# A nanobody interface with a Flavobacteriaceae carboxypeptidase-like protein

Target, a carboxypeptidase-like protein from Flavobacteriaceae: MKHIFLIFAFLSSAIMFAQDGATIKGNVLDLEANNTPLEMARVSIKETGDKTISDQEGNFTLKGLNPGTYTVSLSFVGYETKTIEVNVAANHTTQIKESLGANTLSLDALMLTLASSDKNETATITTASN

Starting nanobody, numbered sequentially rather than by an antibody scheme: QVQLQESGGGLVQAGGSLRLSCAASGSTDNVLLTGWYRQAPGKLRELVAAIFRPGITKYADSVKGRFTISRDNAKNTVYLQMNSLKAEDTAVYYCNALFDEDFKFQSYWGQGTQVTVSS

In silico complex, binder last:
Amino acid sequence: MKHIFLIFAFLSSAIMFAQDGATIKGNVLDLEANNTPLEMARVSIKETGDKTISDQEGNFTLKGLNPGTYTVSLSFVGYETKTIEVNVAANHTTQIKESLGANTLSLDALMLTLASSDKNETATITTASN
Amino acid sequence: QVQLQESGGGLVQAGGSLRLSCAASGSTDNVLLTGWYRQAPGKLRELVAAIFRPGITKYADSVKGRFTISRDNAKNTVYLQMNSLKAEDTAVYYCNALFDEDFKFQSYWGQGTQVTVSS
Repeated sequence: MKHIFLIFAFLSSAIMFAQDGATIKGNVLDLEANNTPLEMARVSIKETGDKTISDQEGNFTLKGLNPGTYTVSLSFVGYETKTIEVNVAANHTTQIKESLGANTLSLDALMLTLASSDKNETATITTASN
Repeated sequence: QVQLQESGGGLVQAGGSLRLSCAASGSTDNVLLTGWYRQAPGKLRELVAAIFRPGITKYADSVKGRFTISRDNAKNTVYLQMNSLKAEDTAVYYCNALFDEDFKFQSYWGQGTQVTVSS
């Protein structure tokens, strides 16, 4: 009986994957520049690992999502990170609009890290996003 | 893939001015942050000034009010205007640019330019 229920639940999940994808569209603004667009802001979904960046108008799009609730992270180097819970529905575009502000402690930490980095090498540097 | 060329260093009397330039060539579309750093003999390298966006700059306390960082996007060049120079400003000045390459941050250093302030 438990194996029959597991198979049935597995088939139900497969049916949901066959639905048309949901979409999140967004716009990211720069609080430090009078809410003008923030280009190159990092956008990620915790649950799927999907990633994108904002364009010159601050816009981004995340497509092909199953219906559900997602944790969307918005970040930019030296800025505070925002996380947002977003509910999406099949065949629906959910729109979000967010402003990011600078984080003085993150900027100071980043610049100190760069000052101590080795000369004449390409270094991978993790964003100070707390 | 990105090369940074510093220029504008030299010998100057105390109270004088210099303008340093950091010209970037190559794939410059993803520059997030450009900064000037300096290292005097026997000292750790320290931040002087950094620019993220036109309205977002950071200065070391020791140079506030004397130094100004700016960016010319048409020339892919970051400037450091250094006024009211002091002997303590004597150092090699380095340019660093931070890039976002596929959600990896990478930085590049220039070769450095000597600034010498005589008493």

All structures and binding effects described here were computed, not measured.

## CDR1, CDR2 and the target's helical region

Trial 1 introduced L33F into CDR1, where the leucine had rested against target L110. Predicted binding by the variant resembled that of the parent, the best design so far, which was retained. The phenylalanine lay against target M111 and L114 instead. Binder Y37 gained a hydrogen bond to the backbone of target M111, while binder L32 lost target M40, so gains and losses may have balanced.

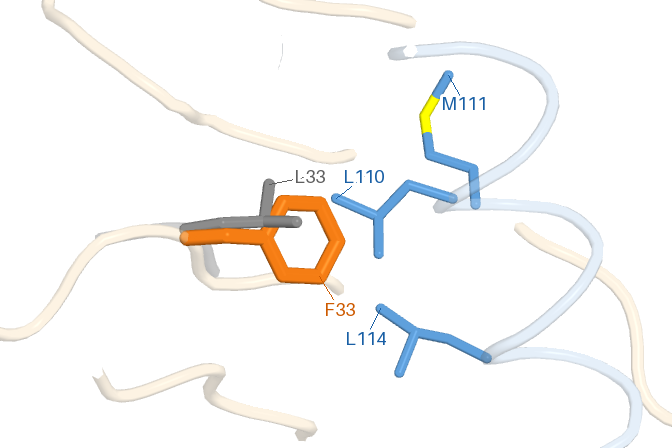
L33F is shown beside target L110, M111 and L114, with the old side chain gray, the new one orange and target residues blue. The close-ups each come from a single predicted structure, whose polar contacts are dashed; some don't hold up in repeat predictions, and the text doesn't count them.

In trial 2, F52D replaced a CDR2 ring that had touched target L107. Predicted affinity fell sharply, and the parent was kept. The variant could not be placed reliably on the target, but a charged carboxylate was probably a poor substitute beside leucine, which offers nothing to repay the loss of surrounding water.

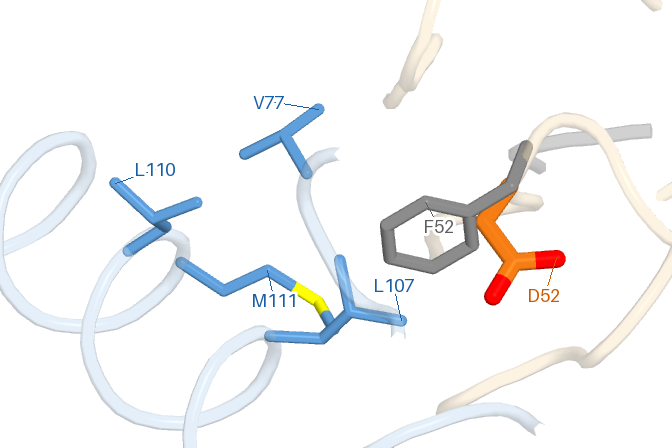
F52D is shown with target V77, L107, L110 and M111.

## CDR3 and the surface around target R42

Trial 3 combined D100V and S107E in CDR3. Binder D100 had formed a salt bridge with target R42, while S107 had only grazed target L114, E121, T122 and A123. When the pair was introduced, predicted binding declined steeply, and it was discarded. No dependable bound structure emerged. Removing the salt bridge or placing an acid near target E121 could each have contributed.

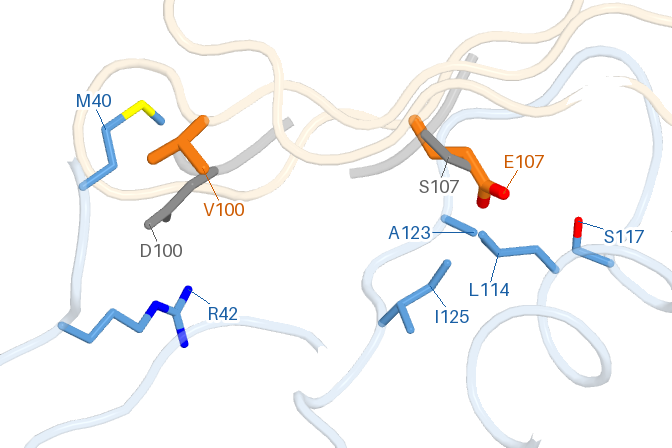
The D100V and S107E variant is laid onto the parent's pose, near target M40, R42, L114, S117, A123 and I125.

Trial 4 paired L98W with S107K. In CDR3, L98 had contacted target L110, and S107 had made the same glancing contacts. Together the mutations appeared detrimental to predicted binding and were dropped. The binding geometry was uncertain; both side chains grew, so crowding was plausible, but neither could be singled out.

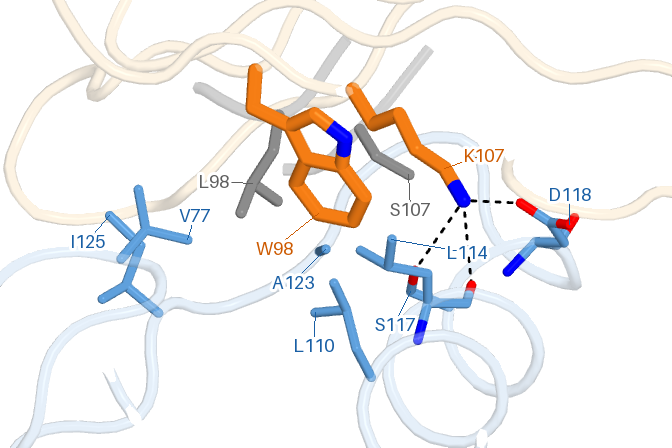
L98W and S107K are shown among target V77, L110, L114, S117, D118, A123 and I125.

Trial 5 tested F103M. This CDR3 phenylalanine had lain across target R42, K51, T52 and I53, with its backbone hydrogen-bonded to R42. The prediction: essentially no change in binding, and no change of parent. Methionine kept only the packing against R42, and binder L32 lost target M40. The contacts did not explain this tolerance, although a flexible nonpolar chain can sometimes stand in for a ring.

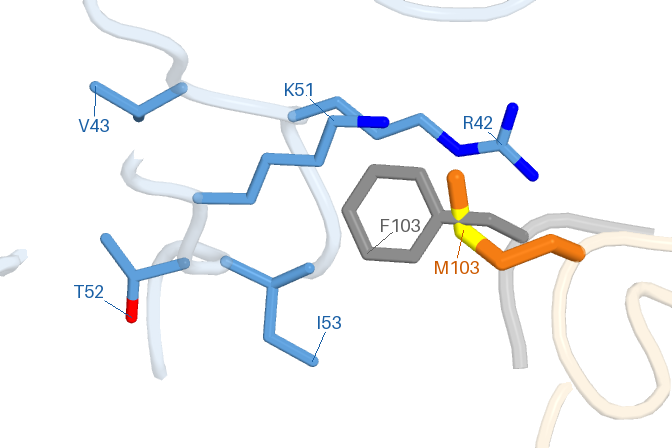
F103M is shown against target R42, V43, K51, T52 and I53.

Trial 6, F103H, put a smaller, more polar ring at the same site beside target R42 and K51. The predicted outcome for engagement of the target was a loss, so phenylalanine stayed. The new contacts could not be assigned with confidence. Comparison with methionine suggested that nonpolar character mattered more here than aromaticity.

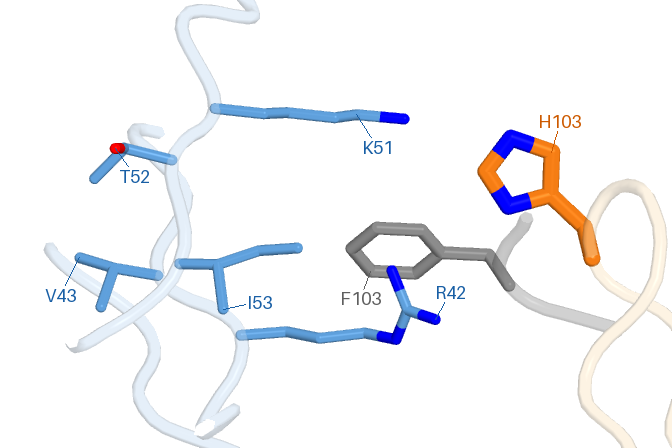
F103H is shown against target R42, V43, K51, T52 and I53.

In trial 7, F105Y added a hydroxyl to a CDR3 ring seated among target R42, V77, I125 and T127. Predicted binding by the variant surpassed that of the parent, and it became the new parent. Tyrosine preserved the packing and formed a hydrogen bond to the backbone of target V77, though the main-chain bond to target I125 was no longer seen. Binder L98 also shifted from target L110 to V77. Adding a polar interaction without sacrificing the ring may have supplied the gain.

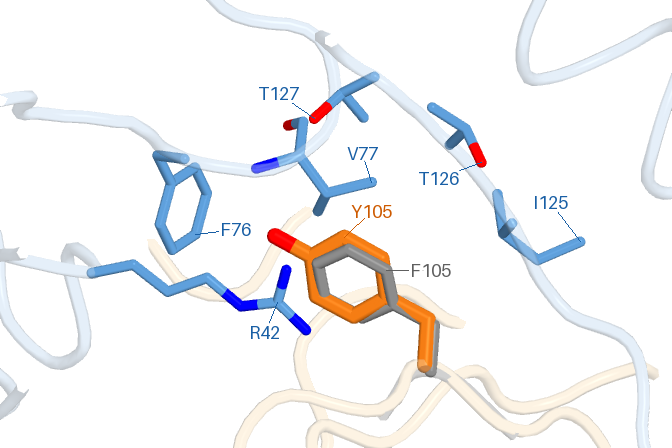
F105Y is shown among target R42, F76, V77, I125, T126 and T127.

## CDR contacts with the target's loops and strands

Trial 8 combined L32F in CDR1 with I56V in CDR2. The leucine had touched target M40, F76 and V77, and the isoleucine target E32 and Y79. With these mutations, computed affinity fell, and neither was kept. Binder F32 lost target M40, and V56 lost target Y79. Binder R53 switched its salt bridge from target E39 to D30, and binder L33 left target L110 and M111, although binder A50 and F52 gained M111. The two size changes together may have disturbed the fit of the loops.

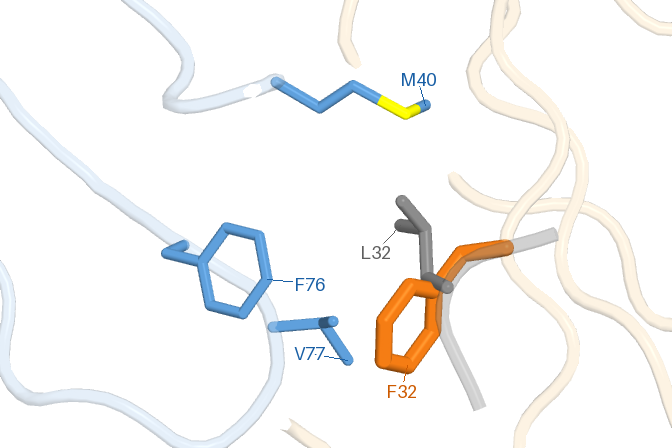
L32F is shown beside target M40, F76 and V77.

Trial 9 made Q106L in CDR3, where glutamine had leaned on target T122. When leucine was introduced, predicted binding improved, and the mutation was carried forward. The new side chain met target T124, while binder Y108 took up target T122 and binder R45 reached target K119. Leucine may have suited the methyl group of threonine while letting its neighbors settle closer.

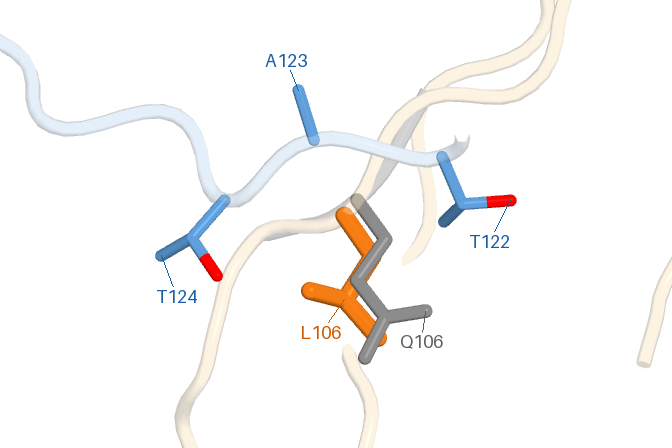
Q106L is shown alongside target T122, A123 and T124.

Trial 10, F103N, substituted a small amide for the ring spanning target R42, K51, T52 and I53. It appeared strongly detrimental to predicted binding and was rejected. Asparagine retained the backbone hydrogen bond to R42, and binder K104 added another, but the side chain packed only against target K51. Backbone bonding apparently could not replace a substantial nonpolar surface.

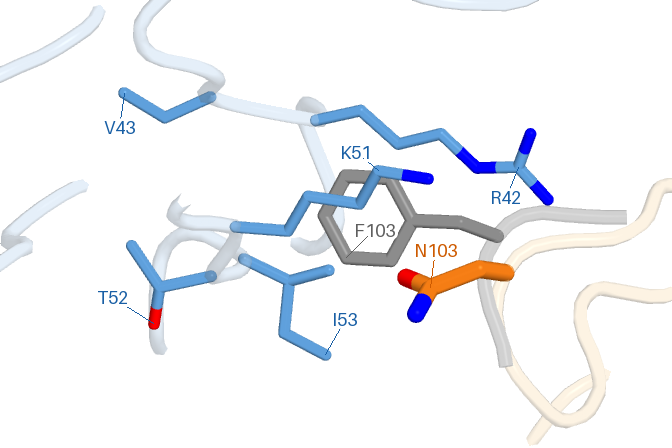
F103N is shown against target R42, V43, K51, T52 and I53.

Trial 11, F103W, enlarged the ring covering that same target patch. The computed result: about the same binding, so the parent stood. Tryptophan kept the contacts with target R42, K51 and T52 but not I53. Binder R53 gained packing with target E39, and K58 with target L107 and M111, while binder Y105 lost its hydrogen bond to target V77. The site seemed to accept extra bulk without rewarding it.

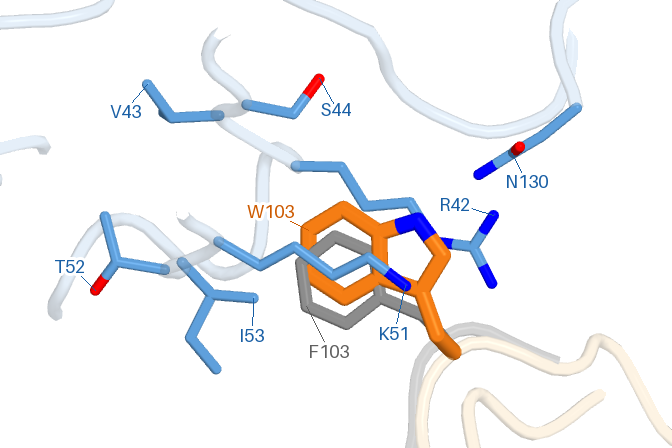
F103W is shown with target R42, V43, S44, K51, T52, I53 and N130.

Trial 12 joined F103W, again replacing the ring beside target R42, with F99V, at a CDR3 position lacking any persistent target contact. The predicted outcome for engagement was an improvement, and both mutations entered the parent. Binder W103 covered target R42, V43, K51 and T52, and binder S107 gained a hydrogen bond to target S117; the bond from binder Y105 to target V77 again disappeared. Since F103W alone had been neutral, F99V seemed to matter, by itself or with tryptophan. Valine made no lasting contact either, suggesting an indirect effect on loop shape.

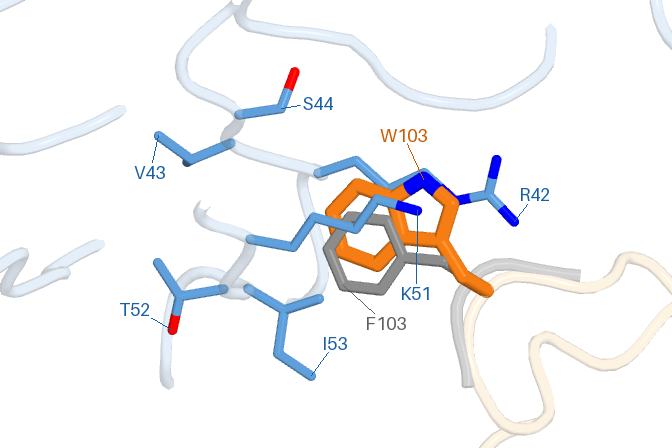
F103W is shown with target R42, V43, S44, K51, T52 and I53.

## The helical contact and the interface rim

Trial 13 combined K58E in CDR2 with K104R in CDR3. Binder K58 had formed a salt bridge with target D108, whereas K104 had merely brushed target R42. Predicted binding by the variant trailed that of the parent, which was retained. Binder E58 touched target L107 instead, and R104 remained marginal. Contacts from binder R45 to target K119 and from binder I56 to target Y79 also vanished. Charge reversal near D108 was the likelier cause, though it was not tested alone.

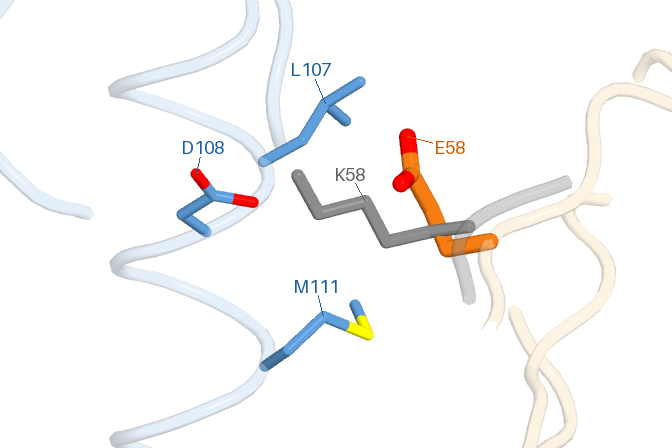
K58E is shown near target L107, D108 and M111.

Trial 14 modified CDR1 through D29L, where aspartate had scarcely reached target M40. Modelled affinity fell, and aspartate was kept. Leucine found no stable partner. Binder L33 lost target L114 and binder S107 lost its bond to target S117, although binder Y105 regained its bond to target V77. An exposed nonpolar group may have unsettled the loop without offering anything in return.

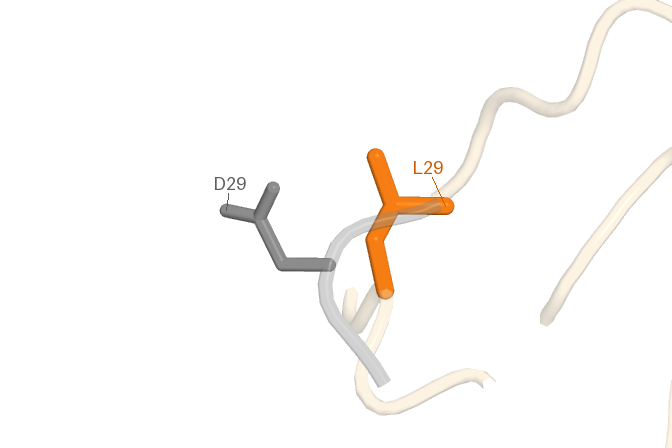
D29L is shown with no target residue close enough to be drawn.

Trial 15 made F52Y in CDR2, where the ring by now lay against target L107, L110 and M111. When the hydroxyl was introduced, predicted binding declined, so the parent remained. Tyrosine kept L107 but otherwise faced target F76, V77 and Y79, hydrogen-bonding to the V77 backbone. Binder A50 gained target M111, but R53 lost target M40 and P54 lost target L38 and F76. As with aspartate, polarity seemed unwelcome here: satisfying the hydroxyl may have drawn the ring out of its hydrophobic seat.

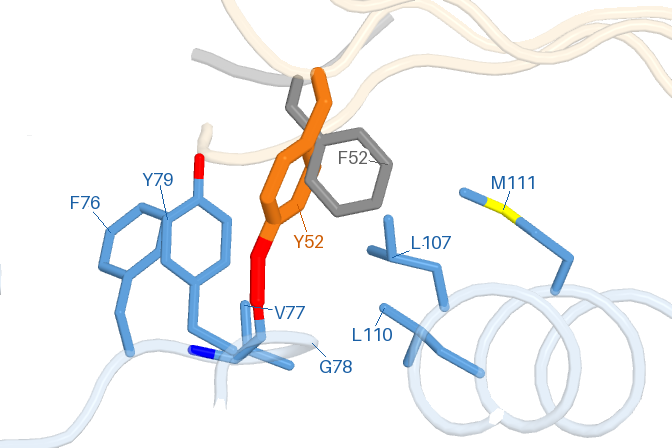
F52Y is shown among target F76, V77, Y79, L107, L110 and M111.

Trial 16 paired L33I in CDR1 with Y108I in CDR3. The leucine had contacted target L110, M111 and L114, and the tyrosine target T122. The pair appeared beneficial to predicted binding and was adopted. Binder I33 exchanged target L114 for V77, while I108 only skimmed target T122. New hydrogen bonds joined binder Q1 to target T122 and binder W109 to the backbone of target S117; binder N30 lost target M40, and W103 lost target T52. Reshaped packing or the room freed by removing tyrosine might have helped, but their effects were not separated.

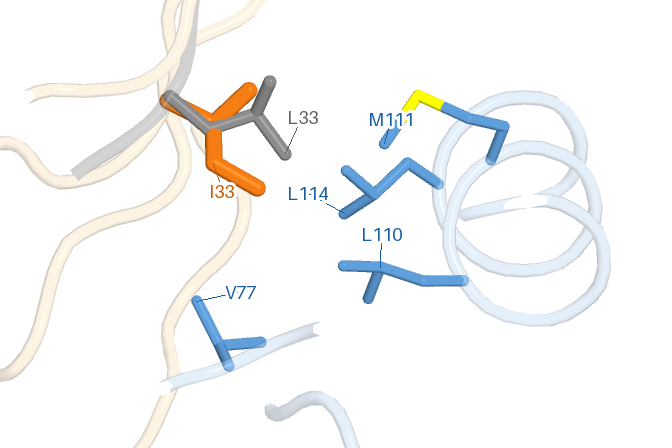
L33I is shown beside target V77, L110, M111 and L114.

## The interface as a whole

The best design carried L33I, F99V, F103W, F105Y, Q106L and Y108I. It was predicted to bind far better than the starting nanobody, and its interface was modelled with confidence.

Final sequence: QVQLQESGGGLVQAGGSLRLSCAASGSTDNVLITGWYRQAPGKLRELVAAIFRPGITKYADSVKGRFTISRDNAKNTVYLQMNSLKAEDTAVYYCNALVDEDWKYLSIWGQGTQVTVSS

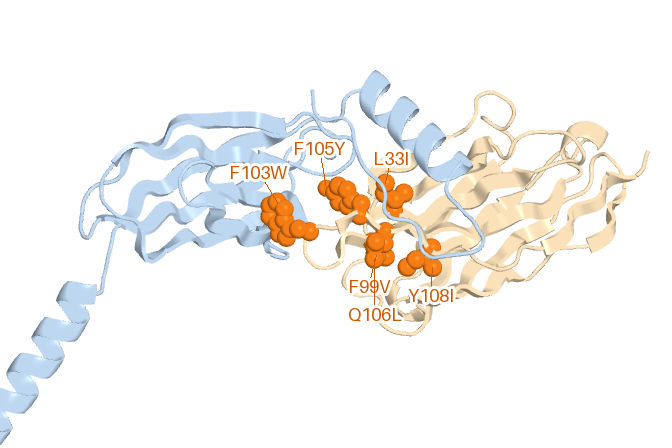
The whole final complex is shown with the target pale blue, the binder pale orange and side chains that differ from the start as orange spheres.

The predictions favored a hydrophobic binder surface against target L107, L110, M111 and L114, supplied by I33, F52 and L98 together with framework Y37 and L47. Nearby, binder R45, S107 and W109 hydrogen-bonded to target S117. Complementary charges accompanied this packing, with binder R53, K58 and D100 facing target E39, D108 and R42, respectively.

In CDR3, they favored a large, mostly nonpolar residue at 103 against target R42 and K51, tyrosine at 105 between target V77 and I125, and leucine at 106. Valine at 99 helped in the company of W103.

The changes to avoid, according to the models, were added polarity at binder position 52, smaller polar residues at 103, and leucine at 29. Less certainly, because the mutations came in pairs, they also argued against removing the salt bridges at 58 and 100, enlarging L32 or L98, shortening I56, or replacing S107 with a long charged side chain.